# Antibody Fv against a Flammeovirga DUF1292 domain-containing protein

Target (the sequence may be one domain of the protein): MKTFKGVSIIDTDGKKKEFIIGAPFLGDESREIEEVYVEDWHQYPLVIVKTSLGEQHFADVAFEMLYEE

Starting antibody, heavy and light variable domains: VH: QVQLQQSGAELARPGASVKLSCKASGYDFEFNIMQWLKQRPGQGLEWIGAILPSNGVTKFTQKFKDKATLTADKSSTTAYMQLSSLASEDSAVYYCARPETPRSPFAYWGQGTTLTVSS VL: QAVVTQESALTTSPGETVTLTCRSSTGAITEKDYANWVQEKPDHLFTGLIGGTSNRLPGVPARFSGSLIGDKAALIITGAQTEDEAIYFCALVLKDEDVFGGGTKLTVL

The predicted pose of the binder on its target:
């Protein structure tokens, strides 16, 4: 059984970023990632990273859902 | 506390351009969608479009695609909307708004900027 | 193209329960339309009330609730207060655009 771990994205700048549940958001130790999911936003997938301090939105990104195992 | 502070009233002539601003505070401006709306006197609201400040991606209602340009300055946490080729029908109050969640897009609003286009 | 229709005006009294409705020209409103309710007070003071059909936004008084009733979205104010006198807009979050109704002017006498 695979356990959902997070998401990786490639943003418009071409840089890869990973969002792992339980890890800091982009190295910010004050913001722990609690949830990662994807919603529709005007016919685009919107990647949403929820932290202890609120949501962060990523649009127009390539993304891959990550699983452990 | 989320706050959206918009620029002051504008008076413009037909054919001109205007750039409206929305200064945000109290949340992660860079990674949160900012939306723009139009309200003509005595009428309902129209959704103009939205921008994600982190990468500059925009979305527009078709009507506004050639009328409005959206930009954002991450360092000043300020969103901008430029309206071009102004005409009398562009006279309205313009709002910026941001979501609580993607399913609740109109949670927090600026105070509005009144634009008057007159010859 | 969807047109969202609301009552133009409603009158109620303090303590009464009032229901504002929102109808779509394209068919019944469902949970997938994520109906939103927004309050406008003088002068241009907009506040989000309800998102995702029924989710009360932070800081919104408990007397405001949202639901689907038949083919319509509804904003229910249980025990209206004089400060609830305002214009209330419904918005649907659609795939192509967000669409607002014309607003309902609520008078509390």
């Amino acid at each position: 059984m695979k356990t959902f771990k997070g998401v990786s994205i490639i943003d418009t700048d071409g840089k890869k970023k990973e969002f792992i549940i339980g890890a800091p958001f982009l190295g910010d130790e004050s913001r722990e990632i609690e949830e990662v999911y994807v919603e529709d936003w005007h016919q685009y997938p919107l990647v949403i990273v929820k932290t202890s301090l609120g949501e962060q939105h990523f649009a127009d990104v390539a993304f891959e859902m990550l699983y452990e195992e | 506390q989320v706050q959206l502070q918009q620029s002051g009233a504008e008076l413009a002539r037909p054919g001109a351009s205007v750039k409206l601003s929305c200064k945000a505070s109290g949340y992660d401006f860079e990674f949160n969608i900012m939306q723009w709306l139009k309200q003509r006197p005595g009428q309902g609201l129209e959704w103009i479009g939205a921008i994600l400040p982190s990468n500059g991606v925009t979305k527009f209602t078709q009507k506004f695609k050639d009328k409005a340009t959206l930009t954002a300055d991450k360092s000043s946490t300020t969103a901008y909307m430029q309206l071009s080729s102004l005409a009398s029908e562009d006279s309205a109050v313009y709002y910026c708004a941001r979501p609580e969640t993607p399913r609740s897009p109109f949670a927090y609003w600026g105070q509005g900027t009144t634009l008057t286009v007159s010859s | 193209q969807a047109v969202v229709t609301q009552e133009s005006a409603l009158t109620t009294s303090p303590g009464e329960t009032v229901t504002l409705t929102c109808r779509s020209s394209t068919g019944a409103i469902t949970e997938k339309d994520y109906a939103n309710w927004v309050q406008e007070k003088p002068d241009h003071l907009f506040t989000g009330l309800i998102g995702g059909t029924s989710n009360r936004l932070p800081g919104v008084p408990a007397r405001f609730s949202g639901s689907l009733i038949g083919d319509k979205a509804a904003l229910i104010i249980t025990g209206a207060q004089t400060e609830d006198e305002a214009i209330y807009f419904c918005a649907l979050v659609l795939k192509d655009e967000d669409v607002f109704g014309g607003g309902t002017k609520l008078t509390v006498l």

Residues are numbered sequentially along each chain shown. The effects and structures on this page are all computed by a structural model; they are plausible, but no experiment has checked them.

The site is one face of a β-sheet plus nearby loops. Target Trp41, Tyr44, Leu46, Ile48 and Phe58 give it a greasy, partly aromatic surface, and Phe25 and Leu26 add to this from a loop. Polar and charged groups surround it: Asp11, Arg31, Glu39, His42, Gln43, Glu55 and Asp60.

In the starting model the heavy chain does most of the work. Phe31 and Ile33 in CDR-H1 and Leu52 in CDR-H2 cover hydrophobic target surface, while heavy Asn55 hydrogen-bonds to target Asp11. In CDR-H3, Arg103 forms a salt bridge with target Glu39. The light chain reaches target His42 and Gln43 through CDR-L3.

## 1. Heavy p.Val57Phe + light p.Asp98His

The likely effect of heavy p.Val57Phe + light p.Asp98His is that binding gets stronger, and this mutant becomes the parent sequence. Heavy Val57, in CDR-H2, touches only target Asp60. Phe57 keeps that contact and adds Trp41, Tyr44 and Ala59. In CDR-L3, light His98 keeps the hydrogen bond to target His42 and also lies against it. The larger aromatic at heavy 57 plausibly suits this surface, but the paired swaps can't be scored separately here.

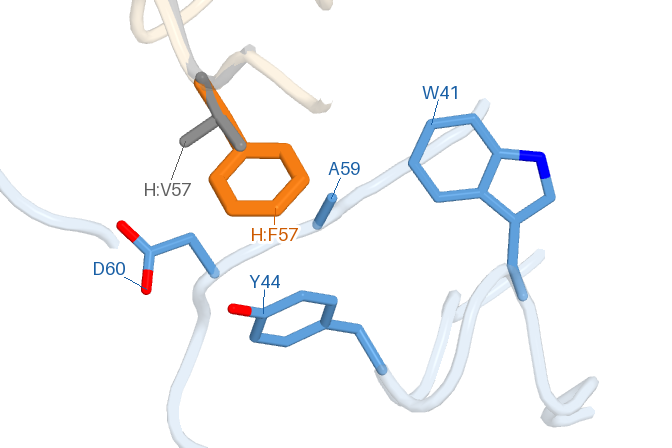
Heavy p.Val57Phe beside target Trp41, Tyr44, Ala59 and Asp60, with the old side chain gray, the new one orange and the target blue. Here and below, any dashes link polar atoms that lie close in one sampled model; a bond that most other predictions lack is treated as absent in the text.

## 2. Heavy p.Pro102Tyr

Per the model, heavy p.Pro102Tyr probably boosts affinity for the target, so the parent sequence now carries it. Pro102, in CDR-H3, rests on target Leu46 and Ile48. Tyr102 keeps Ile48, gives up Leu46, and gains Tyr37 and Glu39, with a hydrogen bond to Glu39 and another from its backbone to Glu55. Heavy Arg103 loses its salt bridge with Glu39. A likely reason for the net gain is that tyrosine offers both an aromatic ring and a polar group to a mixed patch.

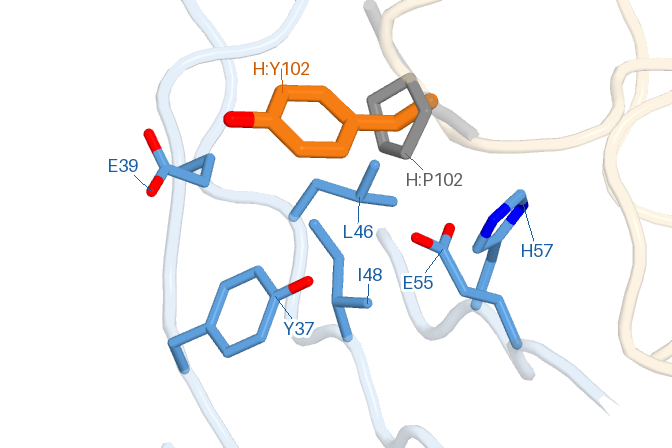
Heavy p.Pro102Tyr with target Tyr37, Glu39, Leu46, Ile48, Glu55 and His57.

## 3. Heavy p.Ile33Val + light p.Asp96Ser

Computationally, the binder carrying heavy p.Ile33Val + light p.Asp96Ser binds unfavorably compared with the parent sequence, which stays in place. Heavy Ile33, in CDR-H1, covers target Trp41, Leu46 and His57. The shorter Val33 loses Leu46 but keeps the backbone hydrogen bond to His57. In CDR-L3, light Ser96 loses a hydrogen bond to target Gln43, though it also removes a negative charge near target Asp40. Lost hydrophobic cover may contribute, but the pair leaves the blame unassigned.

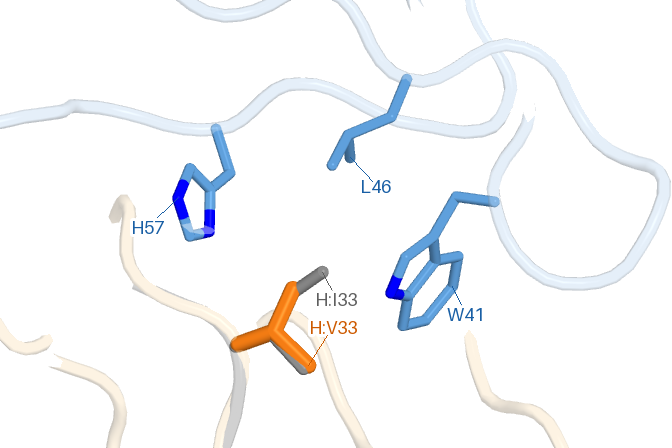
Heavy p.Ile33Val with target Trp41, Leu46 and His57.

## 4. Light p.Lys95Arg

If you make light p.Lys95Arg in this binder, predicted binding to the target stays put, and the parent sequence is unchanged. Light 95 sits in CDR-L3. In the current model neither the lysine nor the arginine holds a steady contact with the target. Both are long and positively charged, so a swap with little effect is unsurprising.

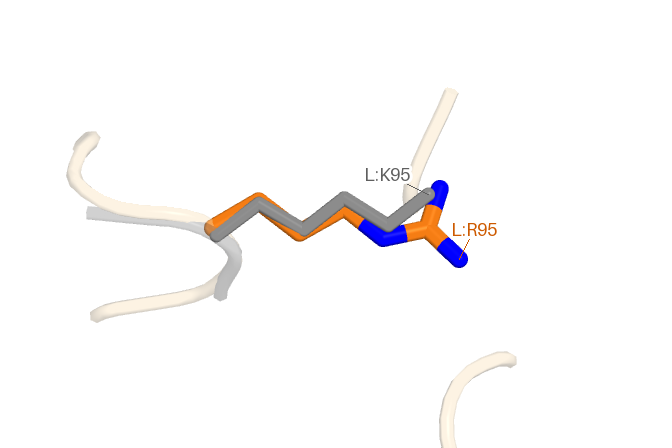
Light p.Lys95Arg, with no target residue close enough to be drawn.

## 5. Light p.Asp96Asn

The likely effect of light p.Asp96Asn is that binding gets neither stronger nor weaker, and the parent sequence is kept. Asn96 retains everything Asp96 does in CDR-L3: the backbone hydrogen bond to target His42, the hydrogen bond to Gln43 and the contact with both residues. What disappears is the like charge near target Asp40. Removing that charge brings no predicted benefit, perhaps because the clash is mild to begin with.

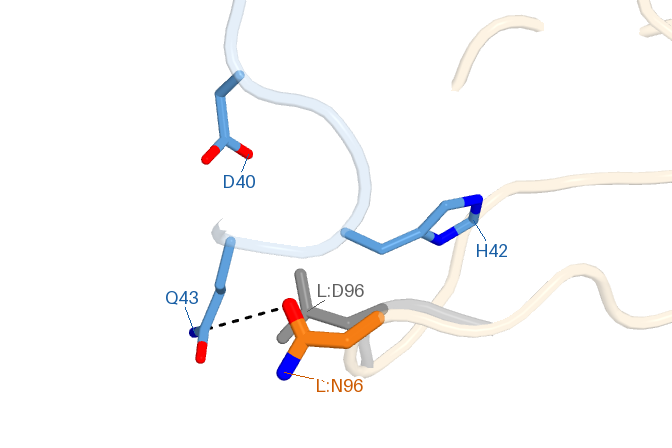
Light p.Asp96Asn with target Asp40, His42 and Gln43.

## 6. Heavy p.Asn55Ser + heavy p.Thr101Gly

Per the model, heavy p.Asn55Ser + heavy p.Thr101Gly probably lowers affinity for the target by a large margin, and the parent sequence is retained. In CDR-H2, heavy Asn55 hydrogen-bonds to target Asp11 and to the backbone of Ala59. Ser55 has neither bond and only grazes Thr12 and Ala59. In CDR-H3, Gly101 all but loses the contact that Thr101 makes with target Glu55. Both replacements are smaller, which fits the lost contacts, but their shares of the drop are unknown.

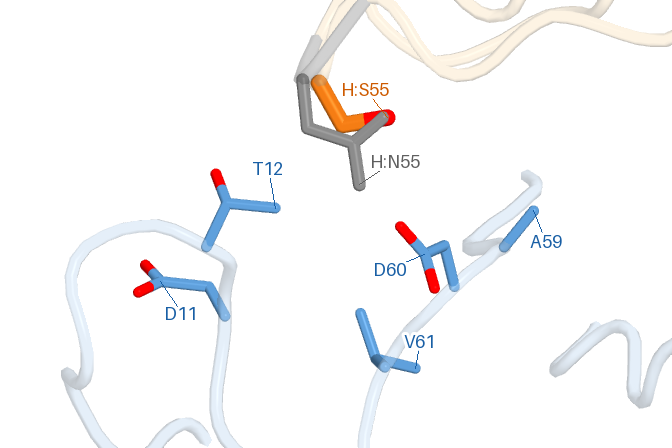
Heavy p.Asn55Ser with target Asp11, Thr12, Ala59, Asp60 and Val61.

## 7. Heavy p.Phe31Asn + light p.His98Gln

Computationally, the binder carrying heavy p.Phe31Asn + light p.His98Gln binds unfavorably compared with the parent sequence, and neither swap is carried forward. Heavy Phe31, in CDR-H1, covers target Phe25, Leu26, Gln56 and Phe58. Asn31 keeps only the last two, along with the backbone hydrogen bond to His57. Light Gln98 still touches target His42 but no longer hydrogen-bonds to it. Small, polar asparagine is a poor match for a greasy pocket, which may explain part of the loss; the light-chain swap may explain some too.

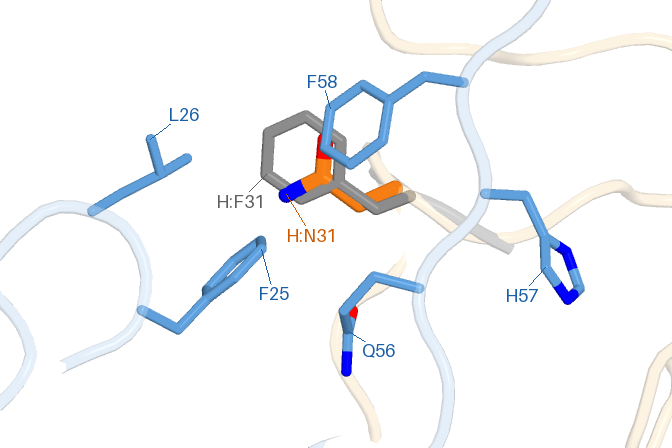
Heavy p.Phe31Asn with target Phe25, Leu26, Gln56, His57 and Phe58.

## 8. Heavy p.Phe57His

If you make heavy p.Phe57His in this binder, predicted binding to the target goes down, so Phe57 remains in the parent sequence. Phe57 lies against target Trp41, Tyr44, Ala59 and Asp60. His57 reaches only Ala59 and Asp60. The swap is made alone, so the predicted loss belongs to this position. The likely reason is that histidine, although aromatic, is more polar and covers less of the target's aromatic surface.

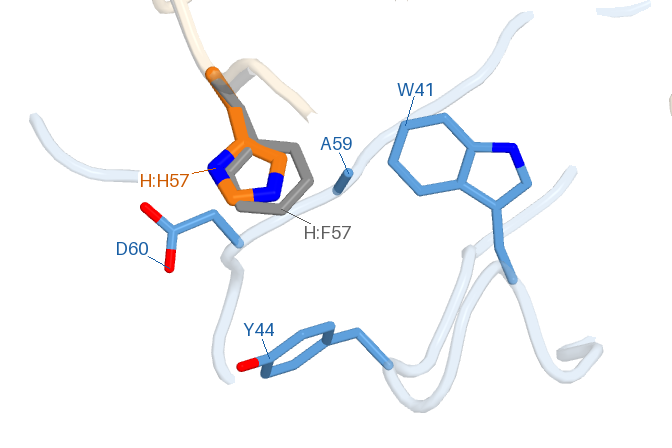
Heavy p.Phe57His with target Trp41, Tyr44, Ala59 and Asp60.

## 9. Light p.Glu97His

The likely effect of light p.Glu97His is that binding gets weaker, and the parent sequence stands. Light 97, in CDR-L3, makes only slight contact with target His42 before and after. Its neighbors shift instead: light Lys95 gains a backbone hydrogen bond to His42, while light Asp96 loses its packing there and light His98 its hydrogen bond. Giving up a negative charge close to a histidine may be unhelpful, but the contacts don't settle the matter.

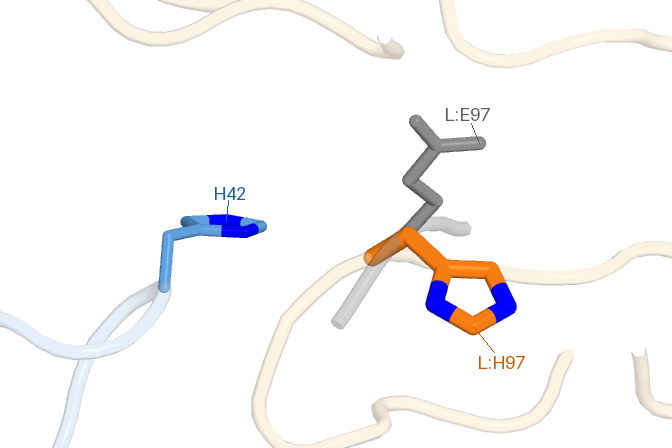
Light p.Glu97His with target His42.

## 10. Light p.His98Asp

Per the model, light p.His98Asp probably boosts affinity for the target, and this mutant is the new parent sequence. The swap restores the starting residue. Asp98 keeps the hydrogen bond to target His42 but not the packing. Nearby, light Leu94 gains a backbone hydrogen bond to His42 and light Lys95 settles on Gln43. Against that, light Asp96 loses its contacts with His42, and heavy Tyr102 its hydrogen bond to Glu39. The tally is mixed; an acidic partner for a histidine is one plausible reason for the gain.

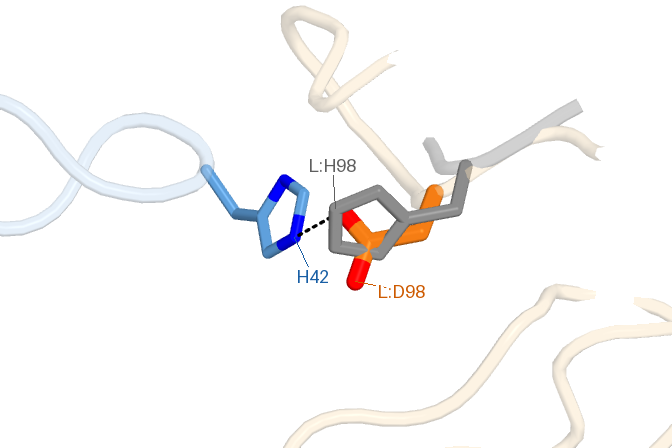
Light p.His98Asp with target His42.

## 11. Heavy p.Phe31Val

Computationally, the binder carrying heavy p.Phe31Val binds unfavorably compared with the parent sequence, which is kept. Val31 still touches target Gln56 and Phe58 and keeps the backbone hydrogen bond to His57, but it no longer reaches Phe25 or Leu26. Valine is hydrophobic, so polarity isn't the issue here. It is probably too small to fill the space.

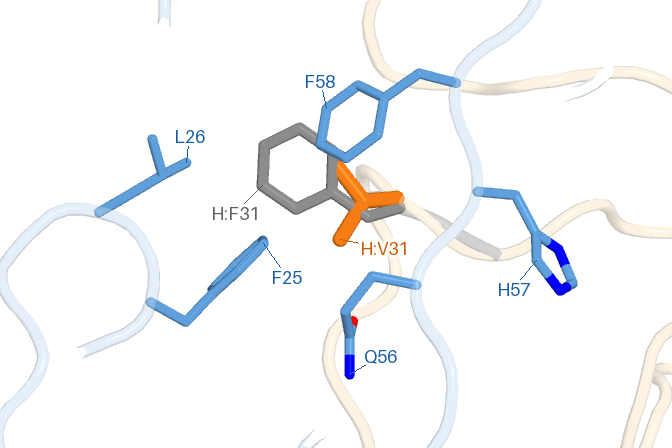
Heavy p.Phe31Val with target Phe25, Leu26, Gln56, His57 and Phe58.

## 12. Heavy p.Ile33Gln + heavy p.Thr101Asn

If you make heavy p.Ile33Gln + heavy p.Thr101Asn in this binder, predicted binding to the target goes down, and the parent sequence holds. Gln33 keeps target Trp41 and His57 but loses Leu46. Asn101 still rests on target Glu55, as Thr101 does. Elsewhere, heavy Asp28 gains a hydrogen bond to Gln56 and heavy Pro99 loses its contact with His57. Putting a polar side chain on a greasy patch is a likely cost, though the second swap clouds the reading.

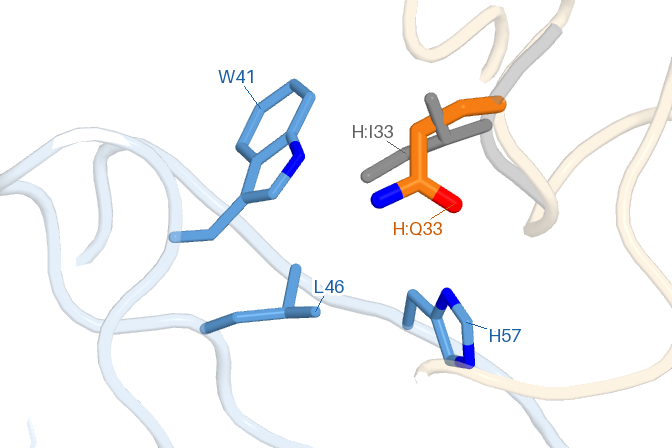
Heavy p.Ile33Gln with target Trp41, Leu46 and His57.

## 13. Heavy p.Phe31Leu

The likely effect of heavy p.Phe31Leu is that binding gets weaker, so Phe31 stays in the parent sequence. Leu31 is a close stand-in: it holds target Phe25, Gln56 and Phe58 and the backbone hydrogen bond to His57, losing only Leu26. Heavy Asn55 also trades its hydrogen bond to target Asp11 for packing against Thr12. The missing aromatic ring probably matters, since leucine is otherwise large and hydrophobic.

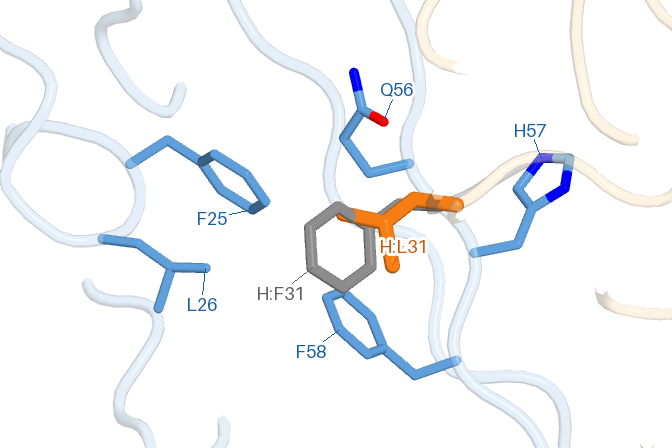
Heavy p.Phe31Leu with target Phe25, Leu26, Gln56, His57 and Phe58.

## 14. Heavy p.Leu52Pro + light p.Asp98His

Per the model, heavy p.Leu52Pro + light p.Asp98His probably lowers affinity for the target, and by a lot; the parent sequence is unchanged. In CDR-H2, heavy Leu52 covers target His57, Phe58 and Ala59. Pro52 touches Trp41 and Ala59 instead. Heavy Ile33 loses Leu46 and its backbone hydrogen bond to His57, and heavy Ala50 comes away from Trp41. Light His98 barely meets target His42. Proline's rigidity may disturb the loop, but the two swaps are not separated.

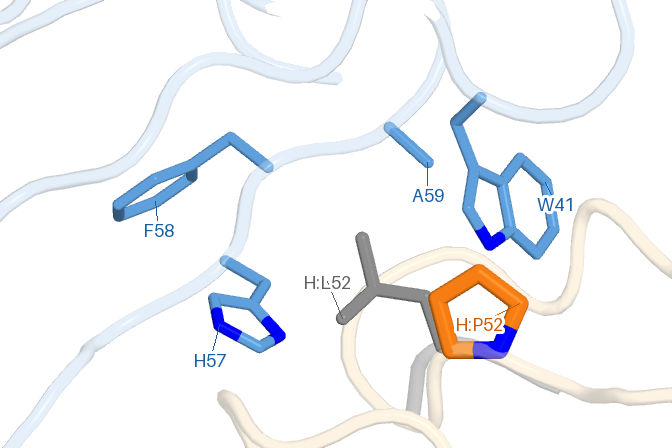
Heavy p.Leu52Pro with target Trp41, His57, Phe58 and Ala59.

## 15. Light p.Tyr34Trp

Computationally, the binder carrying light p.Tyr34Trp binds comparably to the parent sequence, which is left as it is. Light 34, in CDR-L1, only brushes target Glu39 as tyrosine and lies against it as tryptophan. Heavy Asp28 and Tyr102 gain hydrogen bonds to target Gln56 and Glu39, while heavy Ile33 loses Leu46. That last loss may offset the gains.

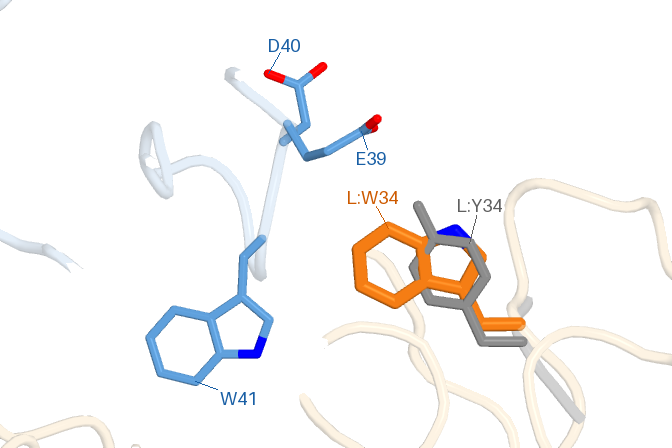
Light p.Tyr34Trp with target Glu39, Asp40 and Trp41.

## 16. Heavy p.Thr101Glu

If you make heavy p.Thr101Glu in this binder, predicted binding to the target stays put, and the parent sequence is not replaced. Thr101 and Glu101 both rest on target Glu55, but the new side chain brings a second negative charge close to it. The retained contact may make up for the repulsion.

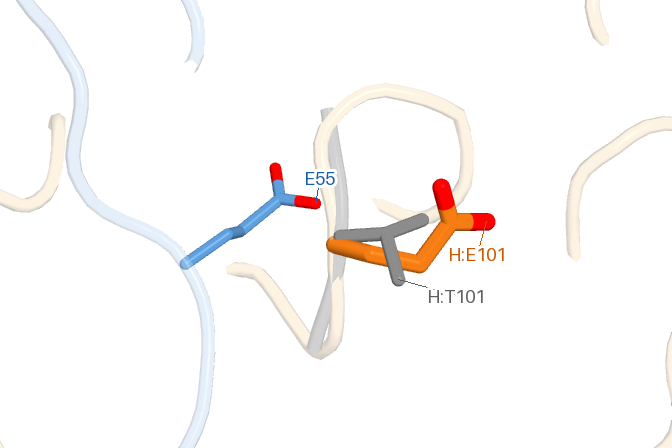
Heavy p.Thr101Glu with target Glu55.

## Final design

The overall best is the mutant from trial 10. It differs from the starting antibody by heavy p.Val57Phe + heavy p.Pro102Tyr, with light Asp98 back in place, and its predicted binding is far stronger than the start's.

Final antibody, heavy and light variable domains: VH: QVQLQQSGAELARPGASVKLSCKASGYDFEFNIMQWLKQRPGQGLEWIGAILPSNGFTKFTQKFKDKATLTADKSSTTAYMQLSSLASEDSAVYYCARPETYRSPFAYWGQGTTLTVSS VL: QAVVTQESALTTSPGETVTLTCRSSTGAITEKDYANWVQEKPDHLFTGLIGGTSNRLPGVPARFSGSLIGDKAALIITGAQTEDEAIYFCALVLKDEDVFGGGTKLTVL

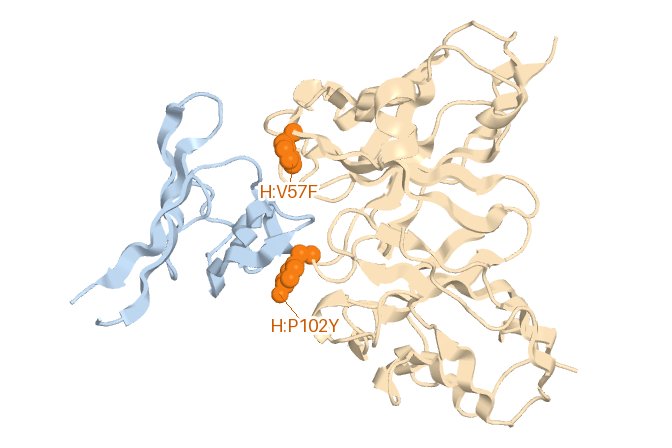
The whole final complex, with the target pale blue, the binder pale orange and the side chains that differ from the start shown as orange spheres.

## What this target wants from a binder

The predictions favor a heavy chain that covers the greasy sheet with large hydrophobic side chains. Heavy 31 is the clearest case: phenylalanine reaches target Phe25 and Leu26, and valine and leucine each do worse alone, as does asparagine alongside another swap. Heavy 57 also favors phenylalanine, against Trp41 and Tyr44; histidine falls short. At heavy 102, tyrosine is predicted to beat proline.

Other positions carry more doubt. Isoleucine at heavy 33 and leucine at heavy 52 look worth keeping, as does asparagine at heavy 55 for its hydrogen bonds to target Asp11 and Ala59, but their replacements were only modelled in pairs. Heavy 101 tolerates glutamate; glycine there is untested alone.

Near target His42, the model prefers aspartate to histidine at light 98 and glutamate to histidine at light 97. Light 34, 95 and 96 accept the similar residues tried singly, so they offer little leverage so far. The things to avoid are small or polar side chains over the hydrophobic patch and, more tentatively, proline at heavy 52 and the loss of acidic groups around His42.